Researcher: The surface this nanobody covers is a strand and its neighbouring helices on subunit F of an archaeal A-type ATP synthase.

The target sequence is MKVGVVGDRETAIGFRLAGLTDVYEVKNDEEAVKAINELANNENIAFIIITERIAESIKDKLKNINKVIVEIPDKHGKLERIDPVKELIRKAIGVSMK

The starting nanobody is QVQLQESGGGLVQAGESLRLSCAASGGTVSSYLMGWFRQAPGKEREFVASITTSGSSIYAMDFVKGRFTISRDNSKNTLYLQMNSLKPEDTAVYYCAARETDIISLIARQYDYWGQGTQVTVSS

Predicted complex (target, then binder):
Amino acid sequence: MKVGVVGDRETAIGFRLAGLTDVYEVKNDEEAVKAINELANNENIAFIIITERIAESIKDKLKNINKVIVEIPDKHGKLERIDPVKELIRKAIGVSMK
Amino acid sequence: QVQLQESGGGLVQAGESLRLSCAASGGTVSSYLMGWFRQAPGKEREFVASITTSGSSIYAMDFVKGRFTISRDNSKNTLYLQMNSLKPEDTAVYYCAARETDIISLIARQYDYWGQGTQVTVSS
Repeated sequence: MKVGVVGDRETAIGFRLAGLTDVYEVKNDEEAVKAINELANNENIAFIIITERIAESIKDKLKNINKVIVEIPDKHGKLERIDPVKELIRKAIGVSMK
Repeated sequence: QVQLQESGGGLVQAGESLRLSCAASGGTVSSYLMGWFRQAPGKEREFVASITTSGSSIYAMDFVKGRFTISRDNSKNTLYLQMNSLKPEDTAVYYCAARETDIISLIARQYDYWGQGTQVTVSS
């Protein structure tokens, strides 16, 4: 099972660098809703990560999604500084500690 | 505007269990996404677990998965956190929180209403 991400360009780059592949960079609400629906309908996606501004902008469209959606802050700070977000990333990519 | 009050904390030995309750007044928990956060001495308040209004989605951190269970009882207007197999590192003030937006958030500032917290202390 994999994890999907919907965010702005900087968020998308950060998650891709962390090893995630199902990452959507979106620039407006239409793209965000499309990305969310594609991820929600993908059986290989266990849950969806969305950044807070995008989530607020399309919150009414998120009410009908049957997958777990987890909101994280926008990437104005380093995501690795937020322990719950760091754990979420580790879960998403299944990284084993060496 | 909803008001939240936690209860059920206390001092326990490692390996024991506690059940935290969060009673709501001035509103109904069924209208909110509910969550638990905790704050250990000298640390930031951290996300523990959250449950959507319907109960259809639950997210819990891996450090508590399998040990803590979040649940809601809308007939009693109450949120619960069942904590089993407690460890000294679980020592913290536990906070109940409510969010008007029905989207799970790991970030404390996204929750609109907060209880005053209940102390859980786990001795070795």

How does it sit on that surface?

Modeller: CDR3 lies along the target strand at V70 and E71 and reaches the helix residue E52, while CDR2 and the framework cover target V68 and the helix from P84 to K91. Numbering runs sequentially along each chain, with no antibody scheme. Every structure and binding effect here is computed rather than measured. Each mutant is made from, and compared with, the working design, meaning the best so far.

Researcher: What happens with R99->Y and Q110->K together, both in CDR3?

Modeller: R99 forms a salt bridge with target E71, and Q110 hydrogen-bonds to target E52. The mutant ranks far worse. It has no reliable placement on the target, so its contacts cannot be read, and neither mutation can be blamed separately.

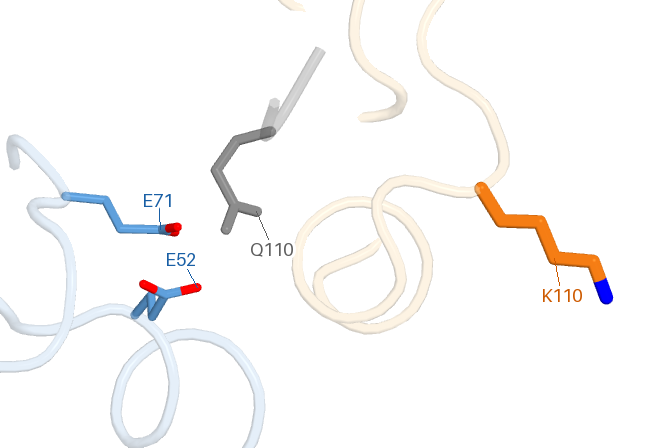
Q110->K near target E52 and E71, with the mutant laid onto the earlier pose, the old side chain gray, the new one orange and target residues blue. The close-ups each come from a single predicted structure, whose polar contacts are dashed; the text goes by what most predictions agree on, which may be fewer bonds.

Researcher: And S105->R, in the middle of CDR3?

Modeller: S105 only grazes target E71. Predicted affinity falls, and the binding position becomes uncertain. An arginine beside a glutamate looks attractive, but there may be too little room for it so near the strand.

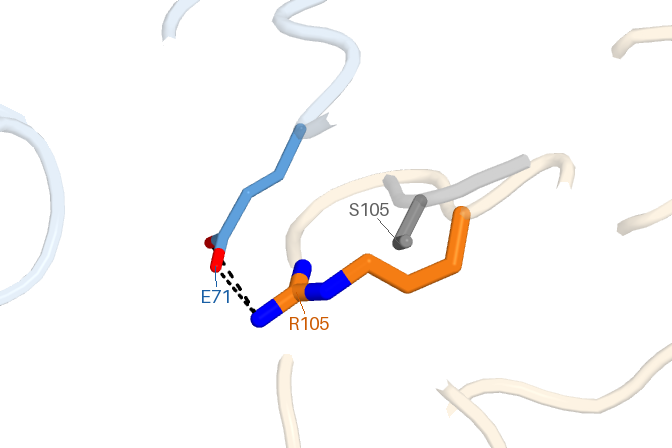
S105->R beside target E71.

Researcher: How about L106->I with R109->F?

Modeller: In CDR3, L106 rests against a hydrophobic patch of target V70, P84, V85 and L88, while R109 pairs with target E52. The modelled interface deteriorates. I106 keeps only P84 and L88, and F109 finds no lasting partner. Framework D62 also leaves target E87 and settles against K91. Poorer packing and the missing charge pair could both contribute.

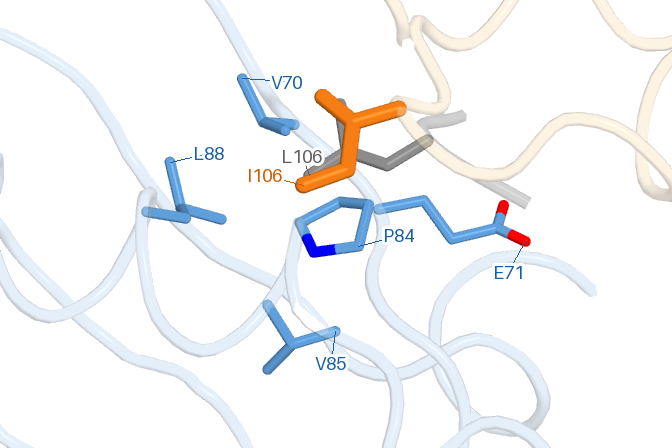
L106->I with target V70, E71, P84, V85 and L88.

Researcher: What does R99->Y do alone?

Modeller: It removes the salt bridge to target E71, and the mutant is predicted to bind more weakly. The tyrosine still touches and hydrogen-bonds to E71, and binder I103 and I104 gain contacts along the strand. However, binder R109 and Q110 both lose target E52, and binder Y59 loses V70. A neutral hydrogen bond seems a poor substitute for a positive charge at this acidic spot.

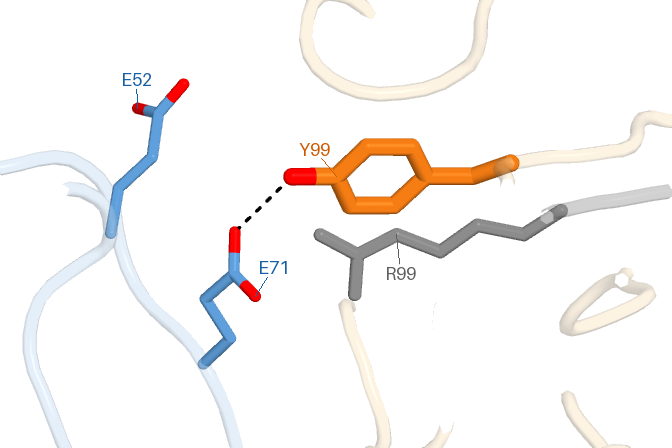
R99->Y with target E52 and E71.

Researcher: Suppose S105->Y is paired with R109->L.

Modeller: S105 brushes target E71, and R109 makes the salt bridge to target E52. This is a far poorer predicted binder, without a dependable pose. Crowding at 105 would fit the earlier arginine result, though the lost charge at 109 may also matter.

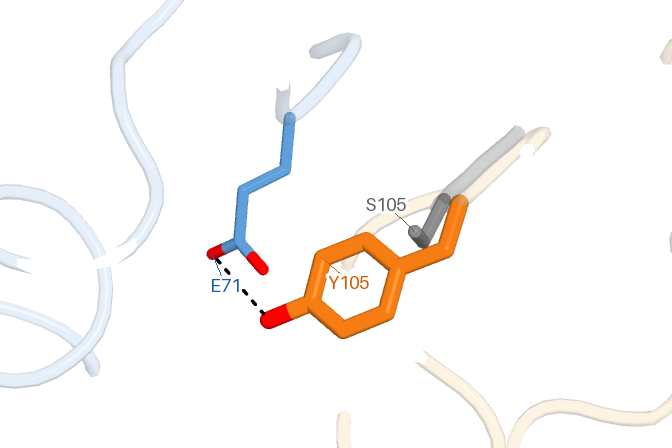
S105->Y beside target E71.

Researcher: What about L106->Q with R109->E?

Modeller: The leucine sits on the target's hydrophobic patch, and the arginine pairs with target E52. Predicted affinity falls sharply, and no convincing complex emerges. A polar amide among nonpolar side chains and an acid facing another acid are both plausible causes.

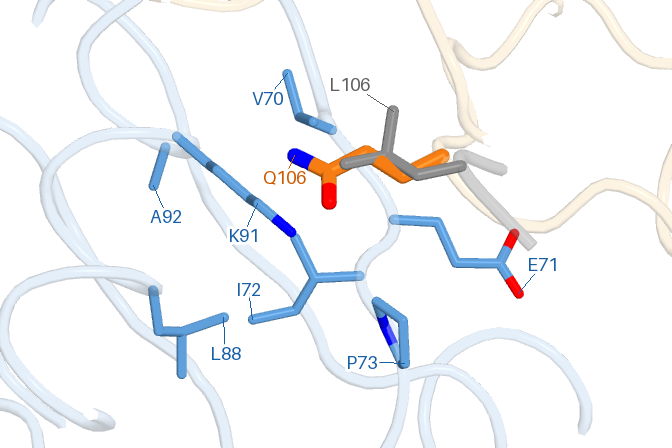
L106->Q with target V70, E71, I72, P73, L88, K91 and A92.

Researcher: How does I104->T fare?

Modeller: This CDR3 isoleucine leans on target V70, and its backbone hydrogen-bonds to that of E71. The mutant ranks worse. Threonine keeps that bond and adds a backbone bond to target I69, which binder I103 now touches too, but the V70 packing disappears. The extra bond apparently cannot repay the loss of hydrophobic cover.

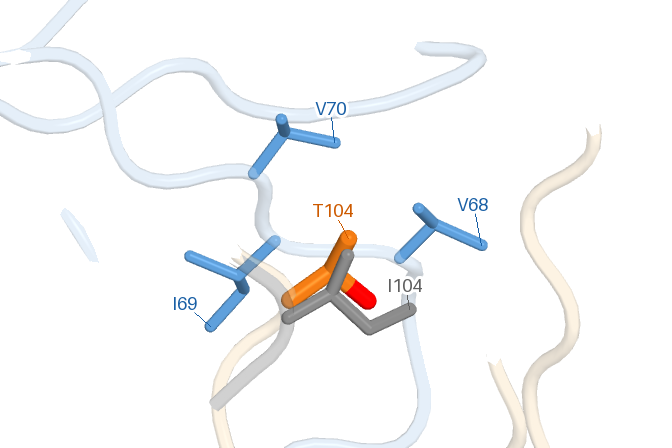
I104->T with target V68, I69 and V70.

Researcher: And I103->T together with L106->F?

Modeller: I103 in CDR3 touches target L62, and L106 lies between target V70 and the P84 helix. The modelled interface deteriorates badly, leaving no trustworthy pose. Threonine offers less nonpolar surface, and a rigid ring may not fit where leucine does, but their effects cannot be separated.

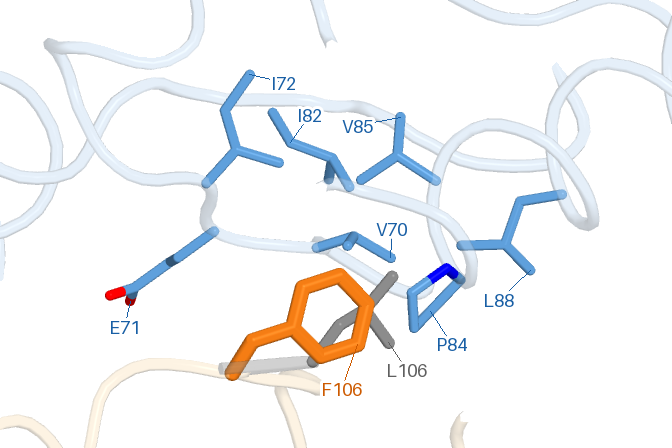
L106->F with target V70, E71, I72, I82, P84, V85 and L88.

Researcher: What comes of L106->D by itself?

Modeller: The leucine again starts against target V70, P84, V85 and L88. The result is a poorer predicted binder. The nanobody shifts, and aspartate forms a salt bridge with target R81 instead. Binder I103 and I104 gain strand contacts, but Y59 loses target V70, and framework M61 and D62 lose contacts with target E87. The new charge pair probably does not compensate for abandoning the patch.

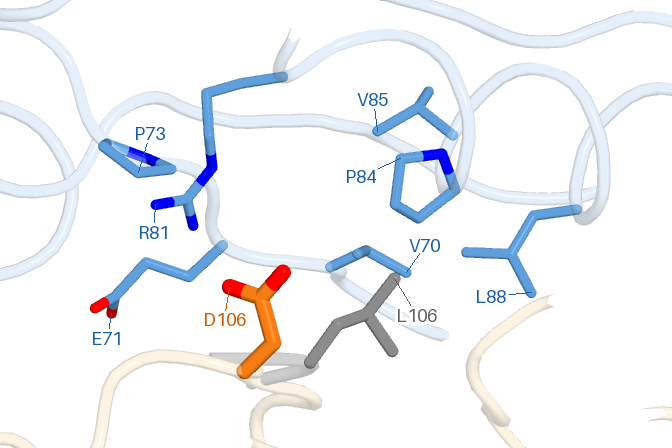
L106->D with target V70, E71, P73, R81, P84, V85 and L88.

Researcher: Take S57->D with R99->T.

Modeller: S57 in CDR2 lies against target V68, and R99 pairs with target E71. Predicted affinity falls. D57 still touches V68, whereas T99 has no stable contact, although binder residues 103 to 105 engage the strand more. Losing the salt bridge is a likely cause, given R99->Y, but D57 may share the cost.

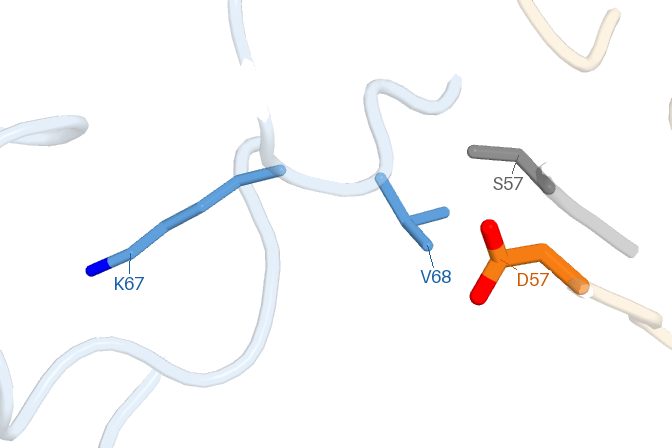
S57->D with target K67 and V68.

Researcher: What does Q110->E do?

Modeller: Q110 hydrogen-bonds to target E52. The ranking is essentially unchanged, so the starting nanobody remains the working design. E110 sits near the like charges of target E52 and E71, and binder R109 loses its salt bridge. Those changes would suggest a penalty, so the contacts do not explain this result.

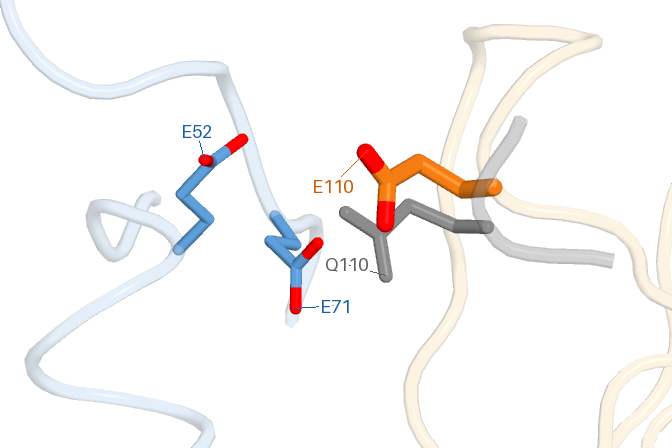
Q110->E with target E52 and E71.

Researcher: And R99->W?

Modeller: Once more, the arginine's partner is target E71. The mutant is predicted to bind far more weakly and cannot be placed with confidence. Like tyrosine and threonine, tryptophan lacks the charge, and its bulk may disturb the loop as well.

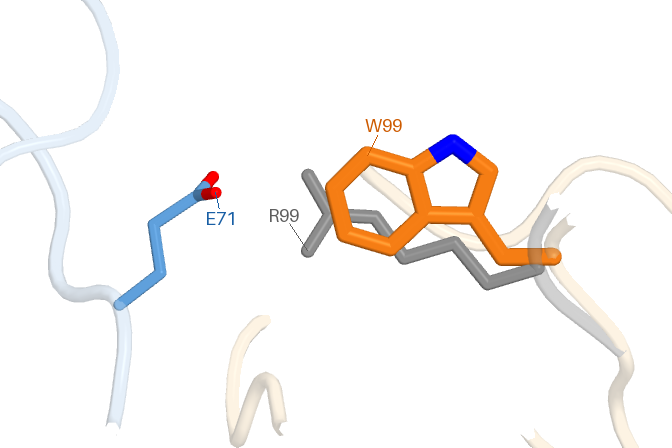
R99->W near target E71, with the mutant laid onto the earlier pose.

Researcher: What happens with T52->I and D102->P?

Modeller: Neither T52 in CDR2 nor D102 in CDR3 has a steady partner on the target. The modelled interface improves, and this becomes the working design. P102 rests on target K63, while I52 just reaches V68. The pose shifts: binder I58 meets target F47 and V70, and I103 adds target I69, while binder Y59 leaves V70 and L88, and M61 leaves P84. Proline may stiffen the loop and isoleucine adds nonpolar surface, but neither can be credited alone.

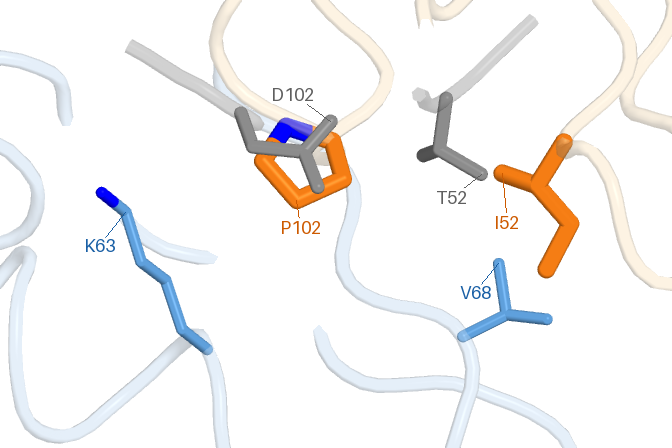
D102->P and T52->I with target K63 and V68.

Researcher: On that background, how do G55->T and I103->L fare?

Modeller: G55 in CDR2 skims target S96 and K98, and I103 touches target L62 and I69. The mutant ranks far worse. L103 keeps both partners and T55 has none, but the nanobody moves and its I58 loses target F47 and V70. The CDR2 turn may need glycine's flexibility, or leucine's different branching may displace CDR3.

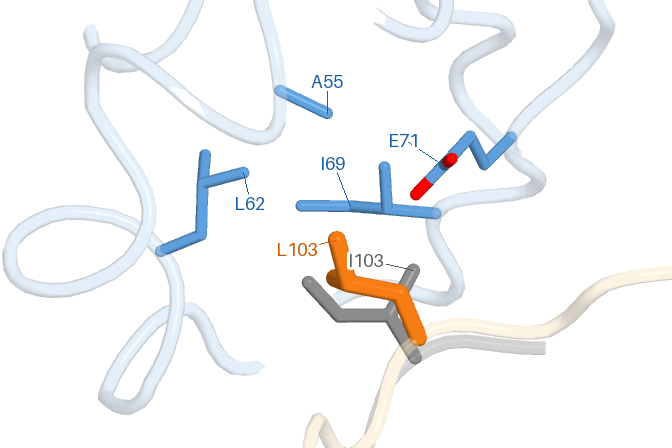
I103->L with target A55, L62, I69 and E71.

Researcher: What about E100->K?

Modeller: E100 is in CDR3 but makes no sustained target contact. Predicted affinity stays about level, and the mutation is not kept. Lysine finds no partner either, which probably explains why reversing the charge matters so little.

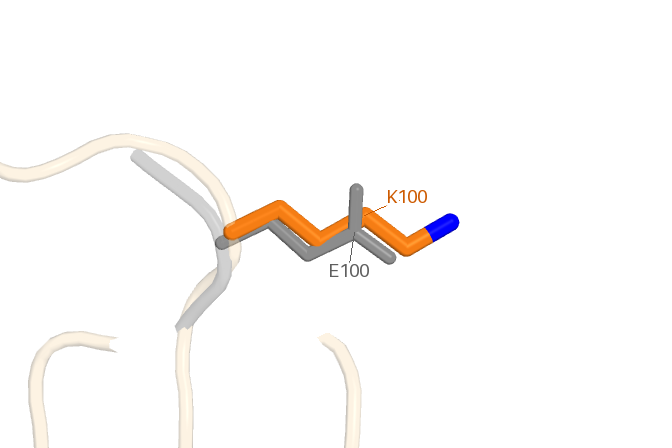
E100->K, with no target residue close enough to draw.

Researcher: And S56->D?

Modeller: S56 in CDR2 lightly touches target V68, S96 and M97. The mutant ranks about the same, leaving the working design as it is. Aspartate only grazes target K98, presumably too loosely to form a useful charge pair.

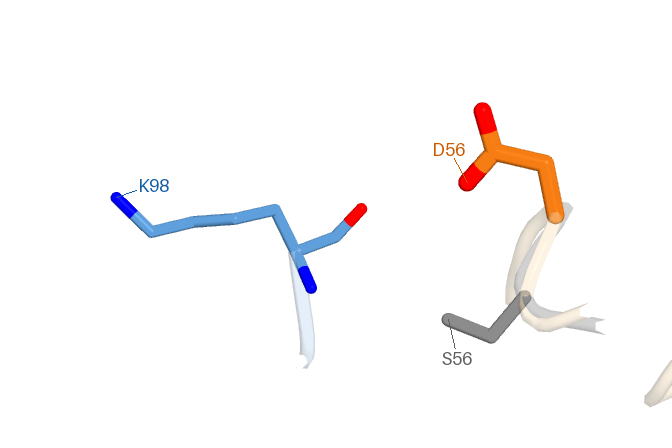
S56->D near target K98, with the old binder laid onto the new pose.

Researcher: What follows from S57->D with L106->M?

Modeller: In the working design, S57 makes a backbone hydrogen bond with target S96. L106 makes one with target E71 and lies against V70 and I72. The mutant is a much poorer predicted binder. In its altered pose, D57 has no steady contact and M106 touches only P73. Binder Y59 gains target V68, but I58 loses its packing and Q110 its bond to E52. Either mutation might unseat the backbone pairing.

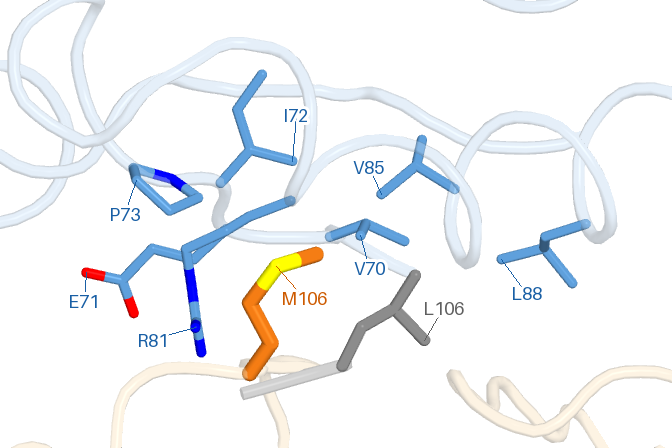
L106->M with target V70, E71, I72, P73, R81, V85 and L88.

Researcher: What does Q110->K do alone?

Modeller: Here Q110 hydrogen-bonds to target E52 and rests against E71. The mutant is predicted to bind more tightly and becomes the working design. Lysine forms salt bridges with target E52, E56 and E71, so it likely suits this acidic cluster better than a neutral amide does. The pose adjusts, bringing binder Y59 to target V68, M61 to V70 and D62 to K91, while binder I58 loses F47 and V70, and L106 loses V70. The same mutation ranks far worse alongside R99->Y in the starting nanobody, so its benefit may depend on R99, or on I52 and P102.

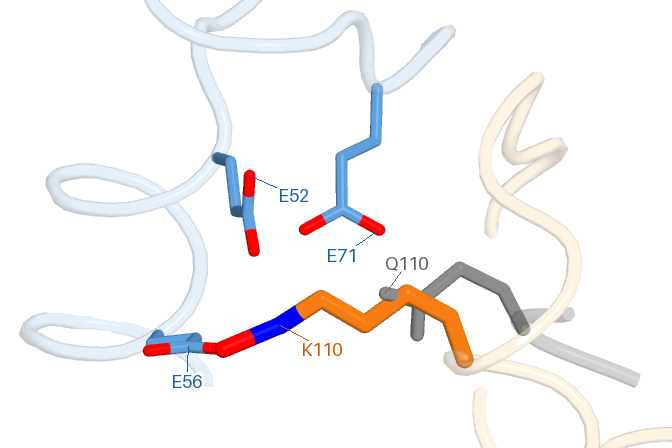
Q110->K with target E52, E56 and E71.

Researcher: Which design is best overall?

Modeller: The one carrying T52->I, D102->P and Q110->K. It ranks far better than the start, and its interface is predicted with confidence.

Its sequence is QVQLQESGGGLVQAGESLRLSCAASGGTVSSYLMGWFRQAPGKEREFVASIITSGSSIYAMDFVKGRFTISRDNSKNTLYLQMNSLKPEDTAVYYCAARETPIISLIARKYDYWGQGTQVTVSS

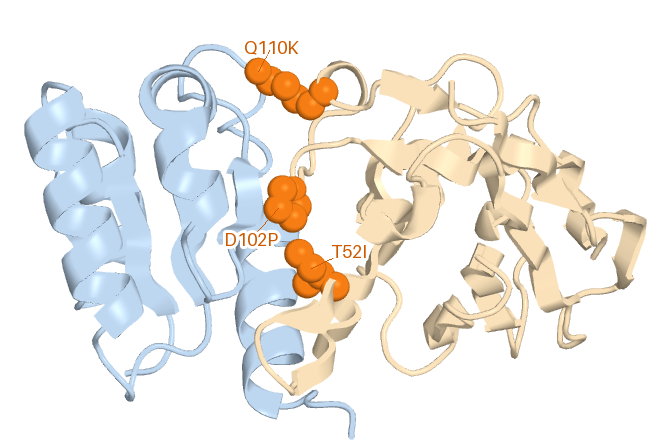
The whole final complex, with the target pale blue, the binder pale orange and side chains that differ from the start as orange spheres.

Researcher: So what does this target want from a binder?

Modeller: The predictions favor positive side chains that reach the target's acidic cluster: R99 to E71, R109 to E52, and K110 to both of those and E56. Placement matters, since lysine at binder position 100 changes little and arginine at 105 ranks worse.

They also favor a largely hydrophobic CDR3 stretch paired with the target strand. Binder I104 and L106 supply backbone hydrogen bonds, I104 covers target V70, I103 meets L62 and I69, and I107 lies against I72 and P73. Alongside, binder I52 and Y59 cover target V68, framework M61 and F63 share the nonpolar surface of target F47, V70, P84 and L88, and binder D62 pairs with K91. I52 and P102 are supported only as a pair.

On the binder, the predictions argue against replacing R99, putting a large side chain at 105, or making 104 or 106 polar. Every mutant that replaces L106 ranks worse, though most carry a second mutation. They favor keeping nonpolar packing over trading it for an extra hydrogen bond or salt bridge.